# Mutational analysis of a minibinder against a Desulfosarcina DSBA-like protein

The target is a DSBA-like thioredoxin domain-containing protein from Desulfosarcina; the sequence shown may be one domain of it.

Target sequence: MNSVVLTSDLPQGISQGGHPWIGATDPQITVIEYTDYQCFQCKKMHYYLRQLMAKYPDKIRLIHMHFPMDHAVNPIVRTPYHKGSGKLSLIALYAAIQGKFWEMNDFLFSLQQSKDTIEIKAIAAATGLNPKDLIAATQNAYLRRMLRADILSGINLGITGTPGYIVDGKLYLGTFPVEILSNLEGHTP

The starting design is a helical minibinder of 64 residues.

Starting sequence: FEEKLKKDAEKAYEEIKKKDEKDGIPVSDEKEFKEVAKKEFRILLEAGLVSKDNILETLIEMFK

Predicted structure:
């Protein structure tokens, strides 16, 4: 529920490349966030950014990129680590096509990340989406191509784990860079 | 090992909580953090990606 104001009051969209964004239409800071829905630090930092965006609604744009640390889809992950996070990303990609990306994003982060299993029936019940469509999304070739493209883009930029941030062409791993926040203090034009 | 992992997860939580409060970052649920920290460390340890020698420092790096 803490995101209701953000979804109703902030612009959001999907780029031609299929990347959901939310926030300022003319931002001072554009943040690309490479995310894994089973990553505890991803949830923590995402909530931090969403709180900042509520404080500074005209300054920050957040662009979502998928980077599930799931060996089933991510070639840099060599061991079973976040099993099923790839399926969560595919479900979120489906939700984006349905115009519900940020609603799904917020729900997926609300799940207990200590669990190993994907609860598609629970996701369907919470979001009003059809469970058969969610299952089909995890097997959909087009959505898997979109997911693969996000993962490869992160690998090419040097993402080795999540969360990863790209701000002004610079890569930051693990934590959103604090020095950028000093530009958001209530300066006047 | 398990006792040290439990103690170091508790210490890591307190250090990260202190930093998060200072930075205005939402403080994580303690029970959830400790369960996730122990689980993630065990997975990485079994894979040979981390060491038992520096559990606390490793957890802080993983979750800072």
């Amino acid at each position: 529920m803490n995101s209701v104001v953000l979804t109703s009051d902030l612009p959001q969209g999907i780029s031609q490349g299929g990347h959901p964004w939310i926030g300022a239409t003319d931002p001072q800071i554009t943040v690309i966030e490479y995310t894994d829905y089973q990553c505890f630090q991803c949830k923590k930092m995402h909530y931090y950014l969403r709180q900042l965006m509520a404080k500074y609604p005209d300054k920050i744009r957040l662009i979502h990129m998928h980077f599930p640390m799931d060996h089933a889809v991510n070639p840099i992950v060599r061991t079973p680590y976040h099993k099923g996070s790839g399926k969560l990303s595919l479900i979120a990609l489906y939700a984006a096509i349905q115009g519900k990306f940020w609603e799904m994003n917020d729900f997926l982060f609300s799940l207990q990340q200590s669990k190993d299993t994907i609860e598609i029936k629970a996701i369907a019940a919470a979001t009003g989406l059809n469970p058969k469509d969610l299952i089909a999304a995890t097997q959909n070739a087009y959505l898997r191509r979109m997911l693969r493209a996000d993962i490869l883009s992160g690998i090419n930029l040097g993402i080795t784990g999540t969360p990863g941030y790209i701000v002004d062409g610079k890569l930051y791993l693990g934590t959103f860079p604090v020095e950028i926040l000093s530009n958001l203090e209530g300066h006047t034009p | 090992f398990e006792e040290k992992l439990k103690k170091d997860a508790e210490k890591a939580y307190e250090e990260i909580k202190k930093k998060d409060e200072k930075d205005g970052i939402p403080v994580s649920d303690e029970k959830e953090f400790k369960e996730v920290a122990k689980k993630e460390f065990r997975i990485l340890l079994e894979a040979g990606l981390v060491s038992k020698d520096n559990i606390l420092e490793t957890l802080i790096e993983m979750f800072k």

The site comprises a helical stretch of the target, including F40, K43, K44, M45 and Y48, and loops bearing T79 to H82 and L111 to D116. All structures and binding effects described here are computed, not measured. Each trial mutates the baseline, the best design up to that point.

## Trial 1: I25→F and K39→F

Binder loop residue I25 rests against target K44, M45 and Y48. Binder K39, in helix 2, hydrogen-bonds to the backbone of target S114 and forms a salt bridge with D116. Our model estimates that the two mutations leave binding about the same, and the baseline stands.

Binder F25 keeps target M45 and Y48 and reaches T175 and V178, while binder F39 lies along target S114 to D116. New packing may offset the lost polar bonds.

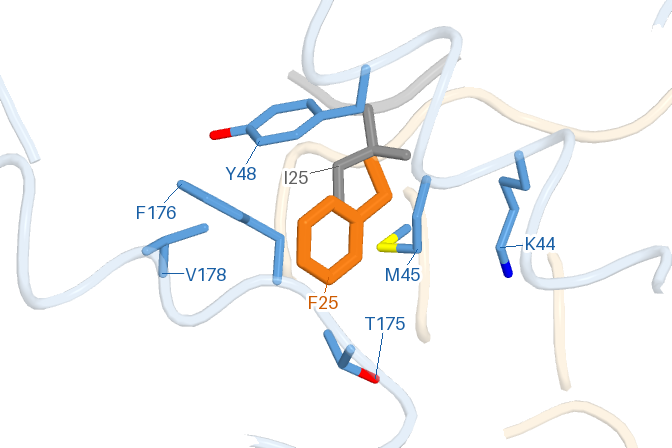
I25→F near target M45, Y48, T175 and V178, with the old side chain gray, the new one orange and target residues blue. Each close-up shows one of several predicted models, with close polar atoms joined by dashes; the text goes by what most predictions agree on, which may be fewer bonds.

## Trial 2: E32→R and F33→N

Both helix 2 residues contact target F40, and binder E32 also forms a salt bridge with target K43. Scored against the target, the variant shows a large loss in predicted affinity and is dropped.

It has no reliable placement. Arginine would face a like charge, and asparagine offers little nonpolar surface to an aromatic ring; either could be responsible.

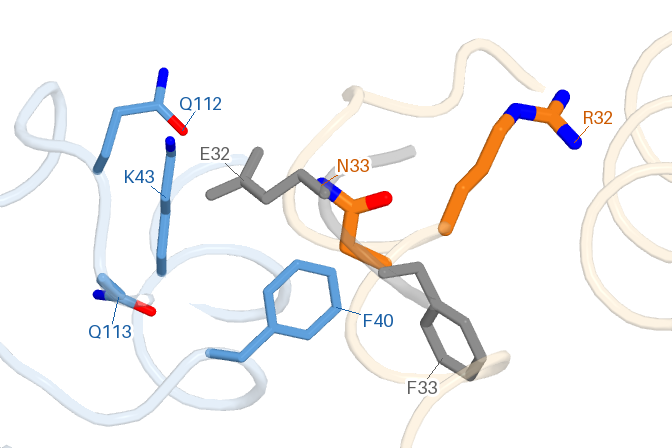
E32→R and F33→N, laid onto the earlier design's pose, near target F40, K43, Q112 and Q113.

## Trial 3: F63→L

Binder F63, in helix 3, sits against target F40 and makes a backbone hydrogen bond to target K44. Bearing leucine here, the binder is predicted to bind with essentially unchanged strength, so the baseline stays.

Leucine preserves the contact with target F40, though the hydrogen bond disappears. An aromatic ring seems unnecessary at this position.

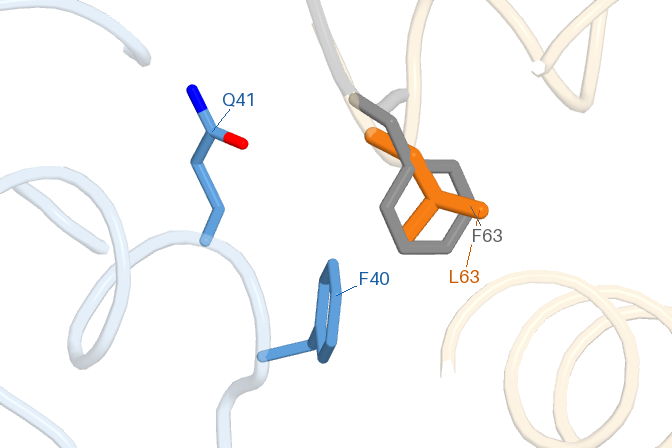
F63→L beside target F40 and Q41.

## Trial 4: D20→K and I25→Y

Binder D20, in helix 1, forms a salt bridge with target K44, and binder I25 contacts target K44, M45 and Y48. Applied together, the mutations yield a much looser binder in the model and are discarded.

The complex cannot be modelled with confidence. Since a ring at position 25 was tolerated in trial 1, repulsion between the new lysine and target K44 is the likelier cause, although the tyrosine hydroxyl may also fit poorly.

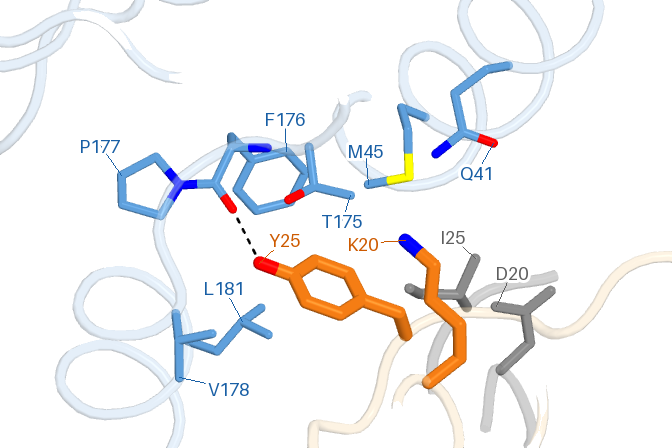
I25→Y and D20→K, with target Q41, M45 and T175 to V178.

## Trial 5: I16→T and A47→S

Binder I16, in helix 1, only grazes target K44, and binder A47, in helix 2, is similarly marginal to target T79. Our model estimates little change in binding from this pair, and neither mutation is kept.

The threonine remains peripheral, while the serine hydrogen-bonds to target T79 and the backbone of P80. Binder K64 gains a backbone bond to target T175, and binder I25 loses target K44. Exposed hydrogen bonds may add little because they replace bonds to water.

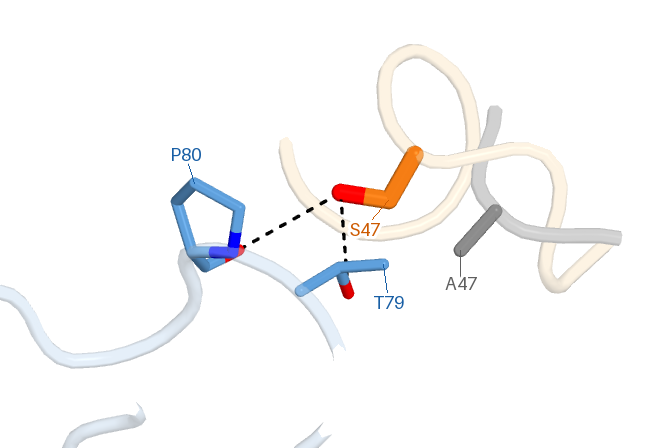
A47→S beside target T79 and P80.

## Trial 6: F63→I

Isoleucine replaces the binder ring that contacts target F40, at the residue whose backbone bonds to target K44. The variant shows a loss in computed affinity and is set aside.

Its binding mode is uncertain. Leucine, an isomer, was tolerated, which points to shape: isoleucine branches next to the backbone and may suit the helix or the target ring less well.

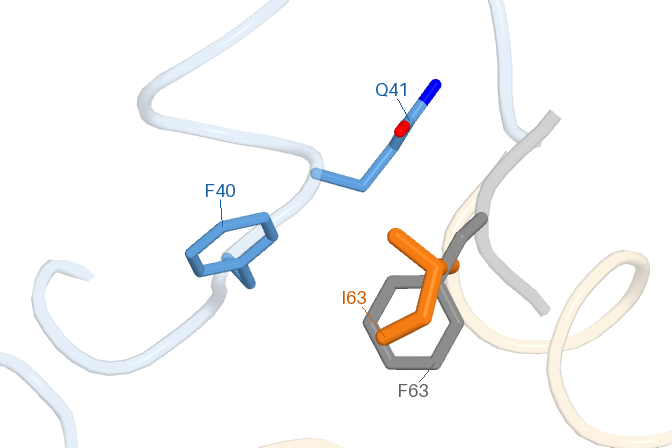
F63→I with target F40 and Q41.

## Trial 7: M62→L and K64→E

Binder M62, in helix 3, has no consistent target contact, and the terminal K64 brushes target Q41, K44 and T175. With both mutations, the binder is expected to bind about as strongly as the baseline, which is retained.

The leucine lightly touches target Y81, and the glutamate makes a backbone hydrogen bond to target Q41. These side chains appear too peripheral to matter much.

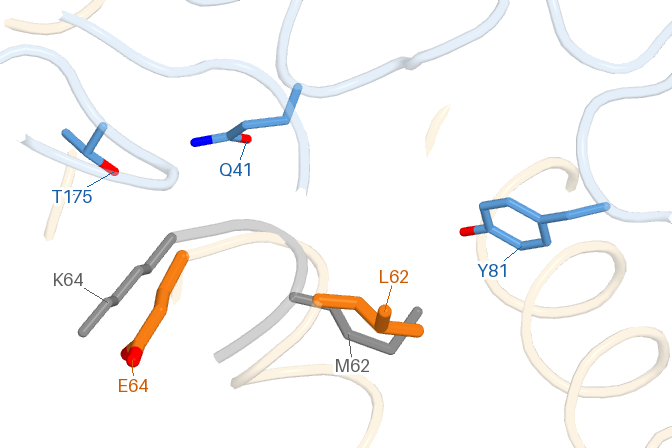
K64→E and M62→L near target Q41, Y81 and T175.

## Trial 8: D23→N and F63→R

Binder D23, in helix 1, makes slight contact with target Y48, while binder F63 lies against target F40. The two mutations yield a far weaker predicted binder and are not carried forward.

No dependable pose emerges. Arginine plausibly disrupts nonpolar packing and brings positive charge near target K44, but the loss of the aspartate's charge may contribute.

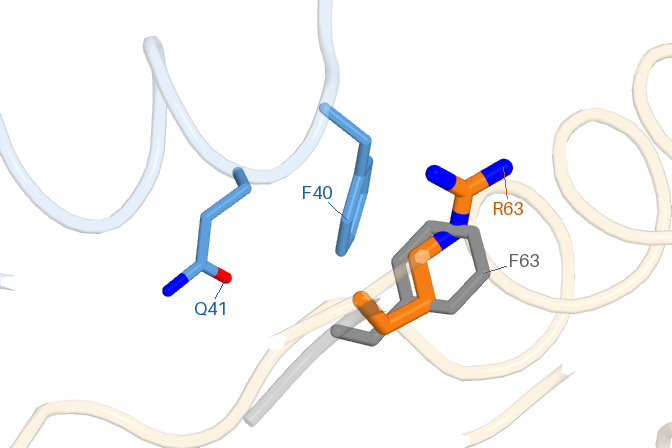
F63→R with target F40 and Q41.

## Trial 9: P26→M and E40→F

Binder loop residue P26 contacts target Y48 and Q51. Binder E40, in helix 2, lies against target Y81 and hydrogen-bonds to it and to H82. Our model estimates that these mutations greatly diminish binding, so the baseline is unchanged.

The variant cannot be placed reliably. Phenylalanine cannot make the glutamate's hydrogen bonds, and removing proline may loosen the loop; the trial does not separate these effects.

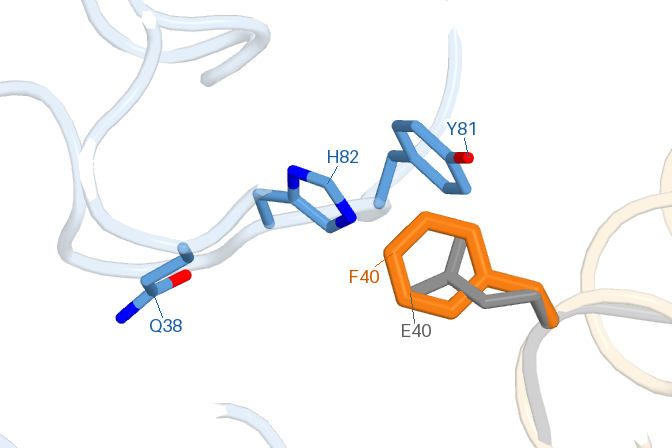
E40→F, laid onto the earlier design's pose, near target Q38, Y81 and H82.

## Trial 10: A47→I

Binder A47 sits at the edge of the interface, just reaching target T79. The isoleucine variant shows a drop in predicted affinity and is not kept.

The larger side chain only skims target T79 and P80. Binder K64 gains a backbone bond to target T175, but binder I25 loses target K44 and binder V36 loses target S114. As serine was tolerated in trial 5, the added bulk may shift the binder.

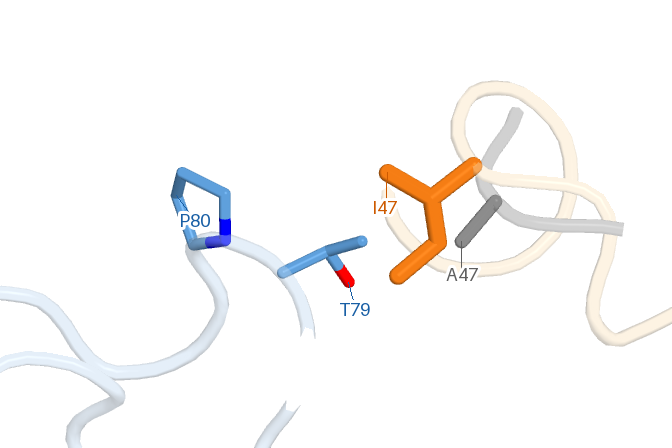
A47→I beside target T79 and P80.

## Trial 11: S28→G

Binder S28, in the loop before helix 2, rests on target F40. Bearing glycine here, the binder is predicted to bind more strongly, and this variant becomes the baseline.

Glycine makes only faint contact with target F40 and K44, and binder V36 loses its contact with target F40. The contacts do not explain the gain; glycine may let the loop adopt a more favorable backbone conformation.

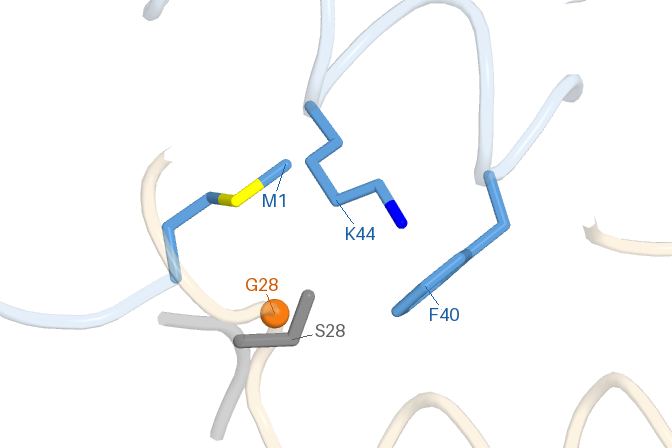
S28→G near target M1, F40 and K44.

## Trial 12: L44→A and F63→L

Binder L44, in helix 2, contacts target Y81, and binder F63 contacts target F40. Applied to the new baseline, the mutations yield a much looser modelled binder and are dropped.

Alanine still meets target Y81, but binder E40 loses its hydrogen bond to that tyrosine. Binder L63 leaves target F40 and only grazes Q41 and K44. Because F63→L was neutral earlier, the smaller side chain at position 44 is the main suspect, though the two reductions may compound.

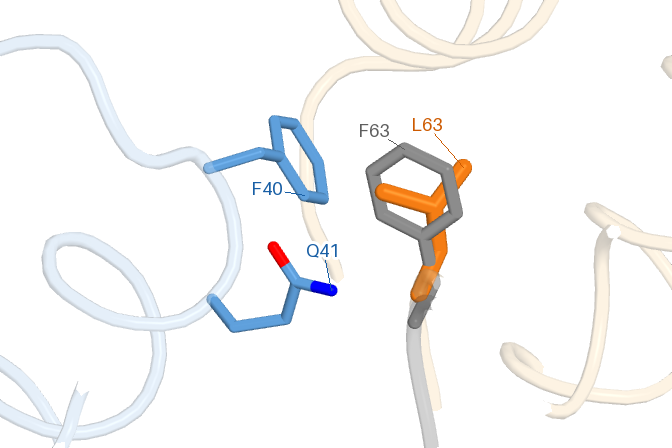
F63→L with target F40 and Q41.

## Trial 13: G28→E and K39→I

Binder G28 lies lightly against target F40 and K44, and binder K39 bonds to the backbone of target S114 and to D116. Our model estimates that the pair sharply weakens binding, and the baseline stands.

The predicted pose is unreliable. Glutamate may undo the loop freedom that glycine provides. Phenylalanine was tolerated at position 39 in trial 1, so losing the lysine is probably not the whole explanation, although isoleucine may fit worse.

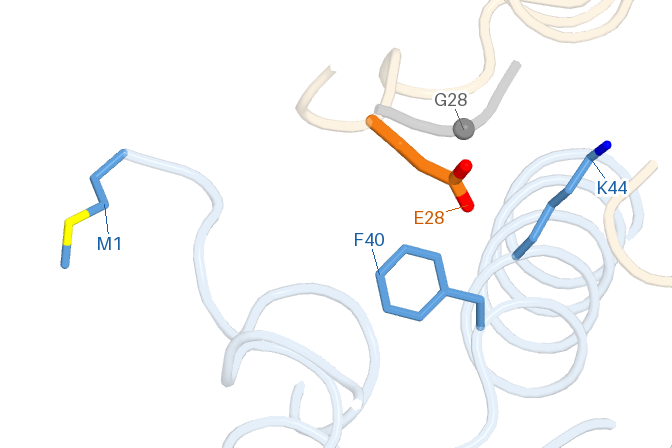
G28→E with target M1, F40 and K44.

## Trial 14: E32→S

In this baseline, binder E32 contacts target F40, pairs with K43 and hydrogen-bonds to the backbone of Q113. The serine variant shows a large loss in computed affinity and is discarded.

Serine retains only a faint touch on target F40. This single mutation isolates the glutamate's importance, which probably comes from both its reach and its charge.

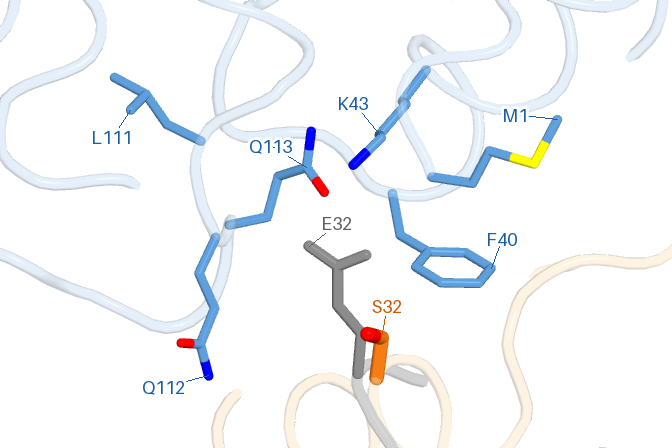
E32→S near target F40, K43 and L111 to Q113.

## Trial 15: V27→P and L44→F

Binder loop residue V27 just reaches target M1, and binder L44 rests against target Y81. Bearing both mutations, the binder is expected to bind more strongly, and both enter the baseline.

The phenylalanine spans target T79 and Y81, and the proline brushes target K44. Binder D23 gains contact with target V178, while binder E40 loses its hydrogen bond to target Y81. Broader coverage of the target loop would agree with trial 12, but proline may also help by stiffening the binder loop.

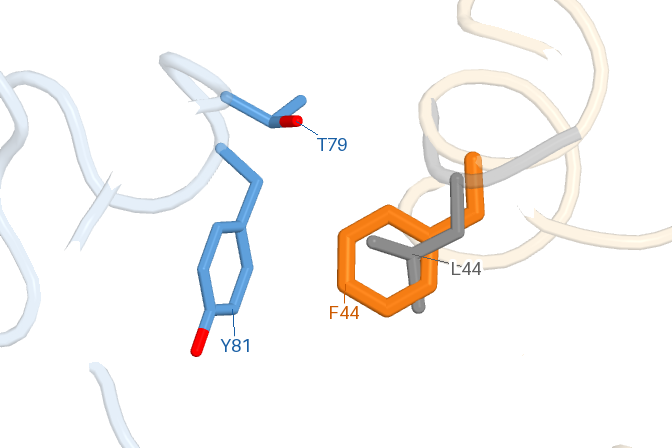
L44→F beside target T79 and Y81.

## Trial 16: K38→M and L49→K

Binder K38, in helix 2, has no persistent target contact, and binder loop residue L49 only skims target T79. Together the mutations yield a tighter predicted binder, which becomes the baseline.

Methionine likewise stays off the target, and the new lysine remains marginal to target T79. The contacts offer no explanation, though an effect on the binder's own fold is possible.

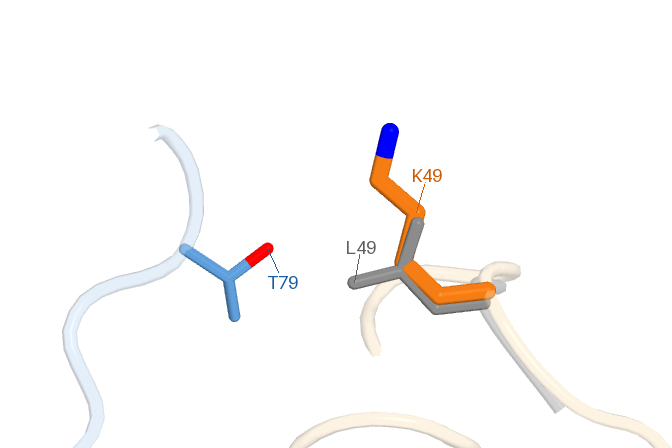
L49→K near target T79.

## Trial 17: E32→Q and F33→W

Binder E32 now lies against target F40, Q112 and Q113, keeping its bonds to K43 and the Q113 backbone. Binder F33 also contacts target F40. Our model estimates that the two mutations greatly diminish binding, and neither is kept.

Glutamine touches target Q112 and hydrogen-bonds to K43, but cannot form a salt bridge. Tryptophan stays on target F40. Binder V36 and K39 gain packing on target F40 and S114, respectively, while binder F63 leaves target F40 and binder E35 loses a hydrogen bond to target S114. The lost charge is a likely cause, consistent with trials 2 and 14, but the larger ring may share responsibility.

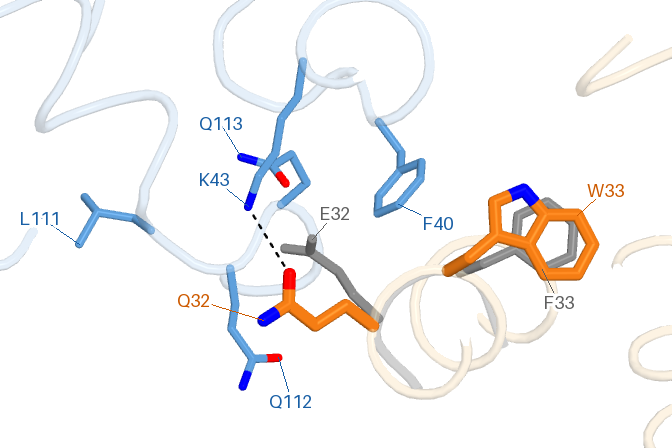
E32→Q and F33→W near target F40, K43 and L111 to Q113.

## Final design and requirements of the site

The best design is that of trial 16, carrying V27→P, S28→G, K38→M, L44→F and L49→K. It is predicted to bind far better than the starting design, with a confidently modelled interface.

Final sequence: FEEKLKKDAEKAYEEIKKKDEKDGIPPGDEKEFKEVAMKEFRIFLEAGKVSKDNILETLIEMFK

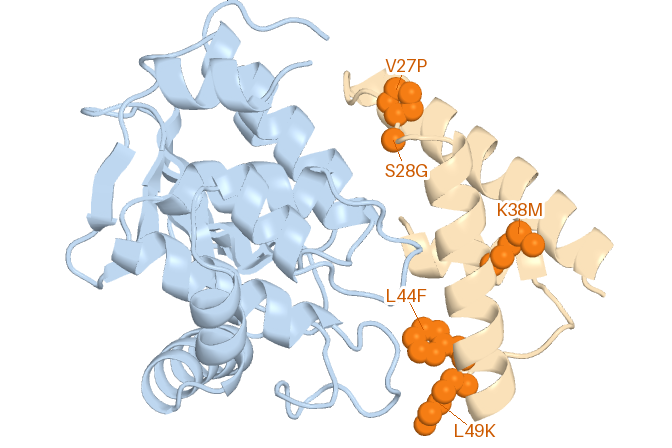
The final complex, with the target pale blue, the binder pale orange and side chains that differ from the start as orange spheres.

The predictions favor glutamate at binder position 32, paired with target K43, and nonpolar cover for target F40 from binder F33 and F63. They also favor a large hydrophobic residue at position 44, joining binder I43 against target Y81, and glycine at loop position 28.

With less direct evidence, they support keeping binder D20 opposite target K44, binder E40 bonded to target H82, and binder I25 and P26 against target Y48. Binder K39 pairs with target D116 but may be replaceable. Binder P27, M38 and K49 belong to favorable pairs of mutations whose individual contributions are unknown.

The predictions disfavor positive charge facing target K43 or K44, removal of the acid at binder position 32, and isoleucine at position 47 or 63. Arginine at position 63 and alanine at position 44 also look unfavorable, although each is tested only alongside another mutation.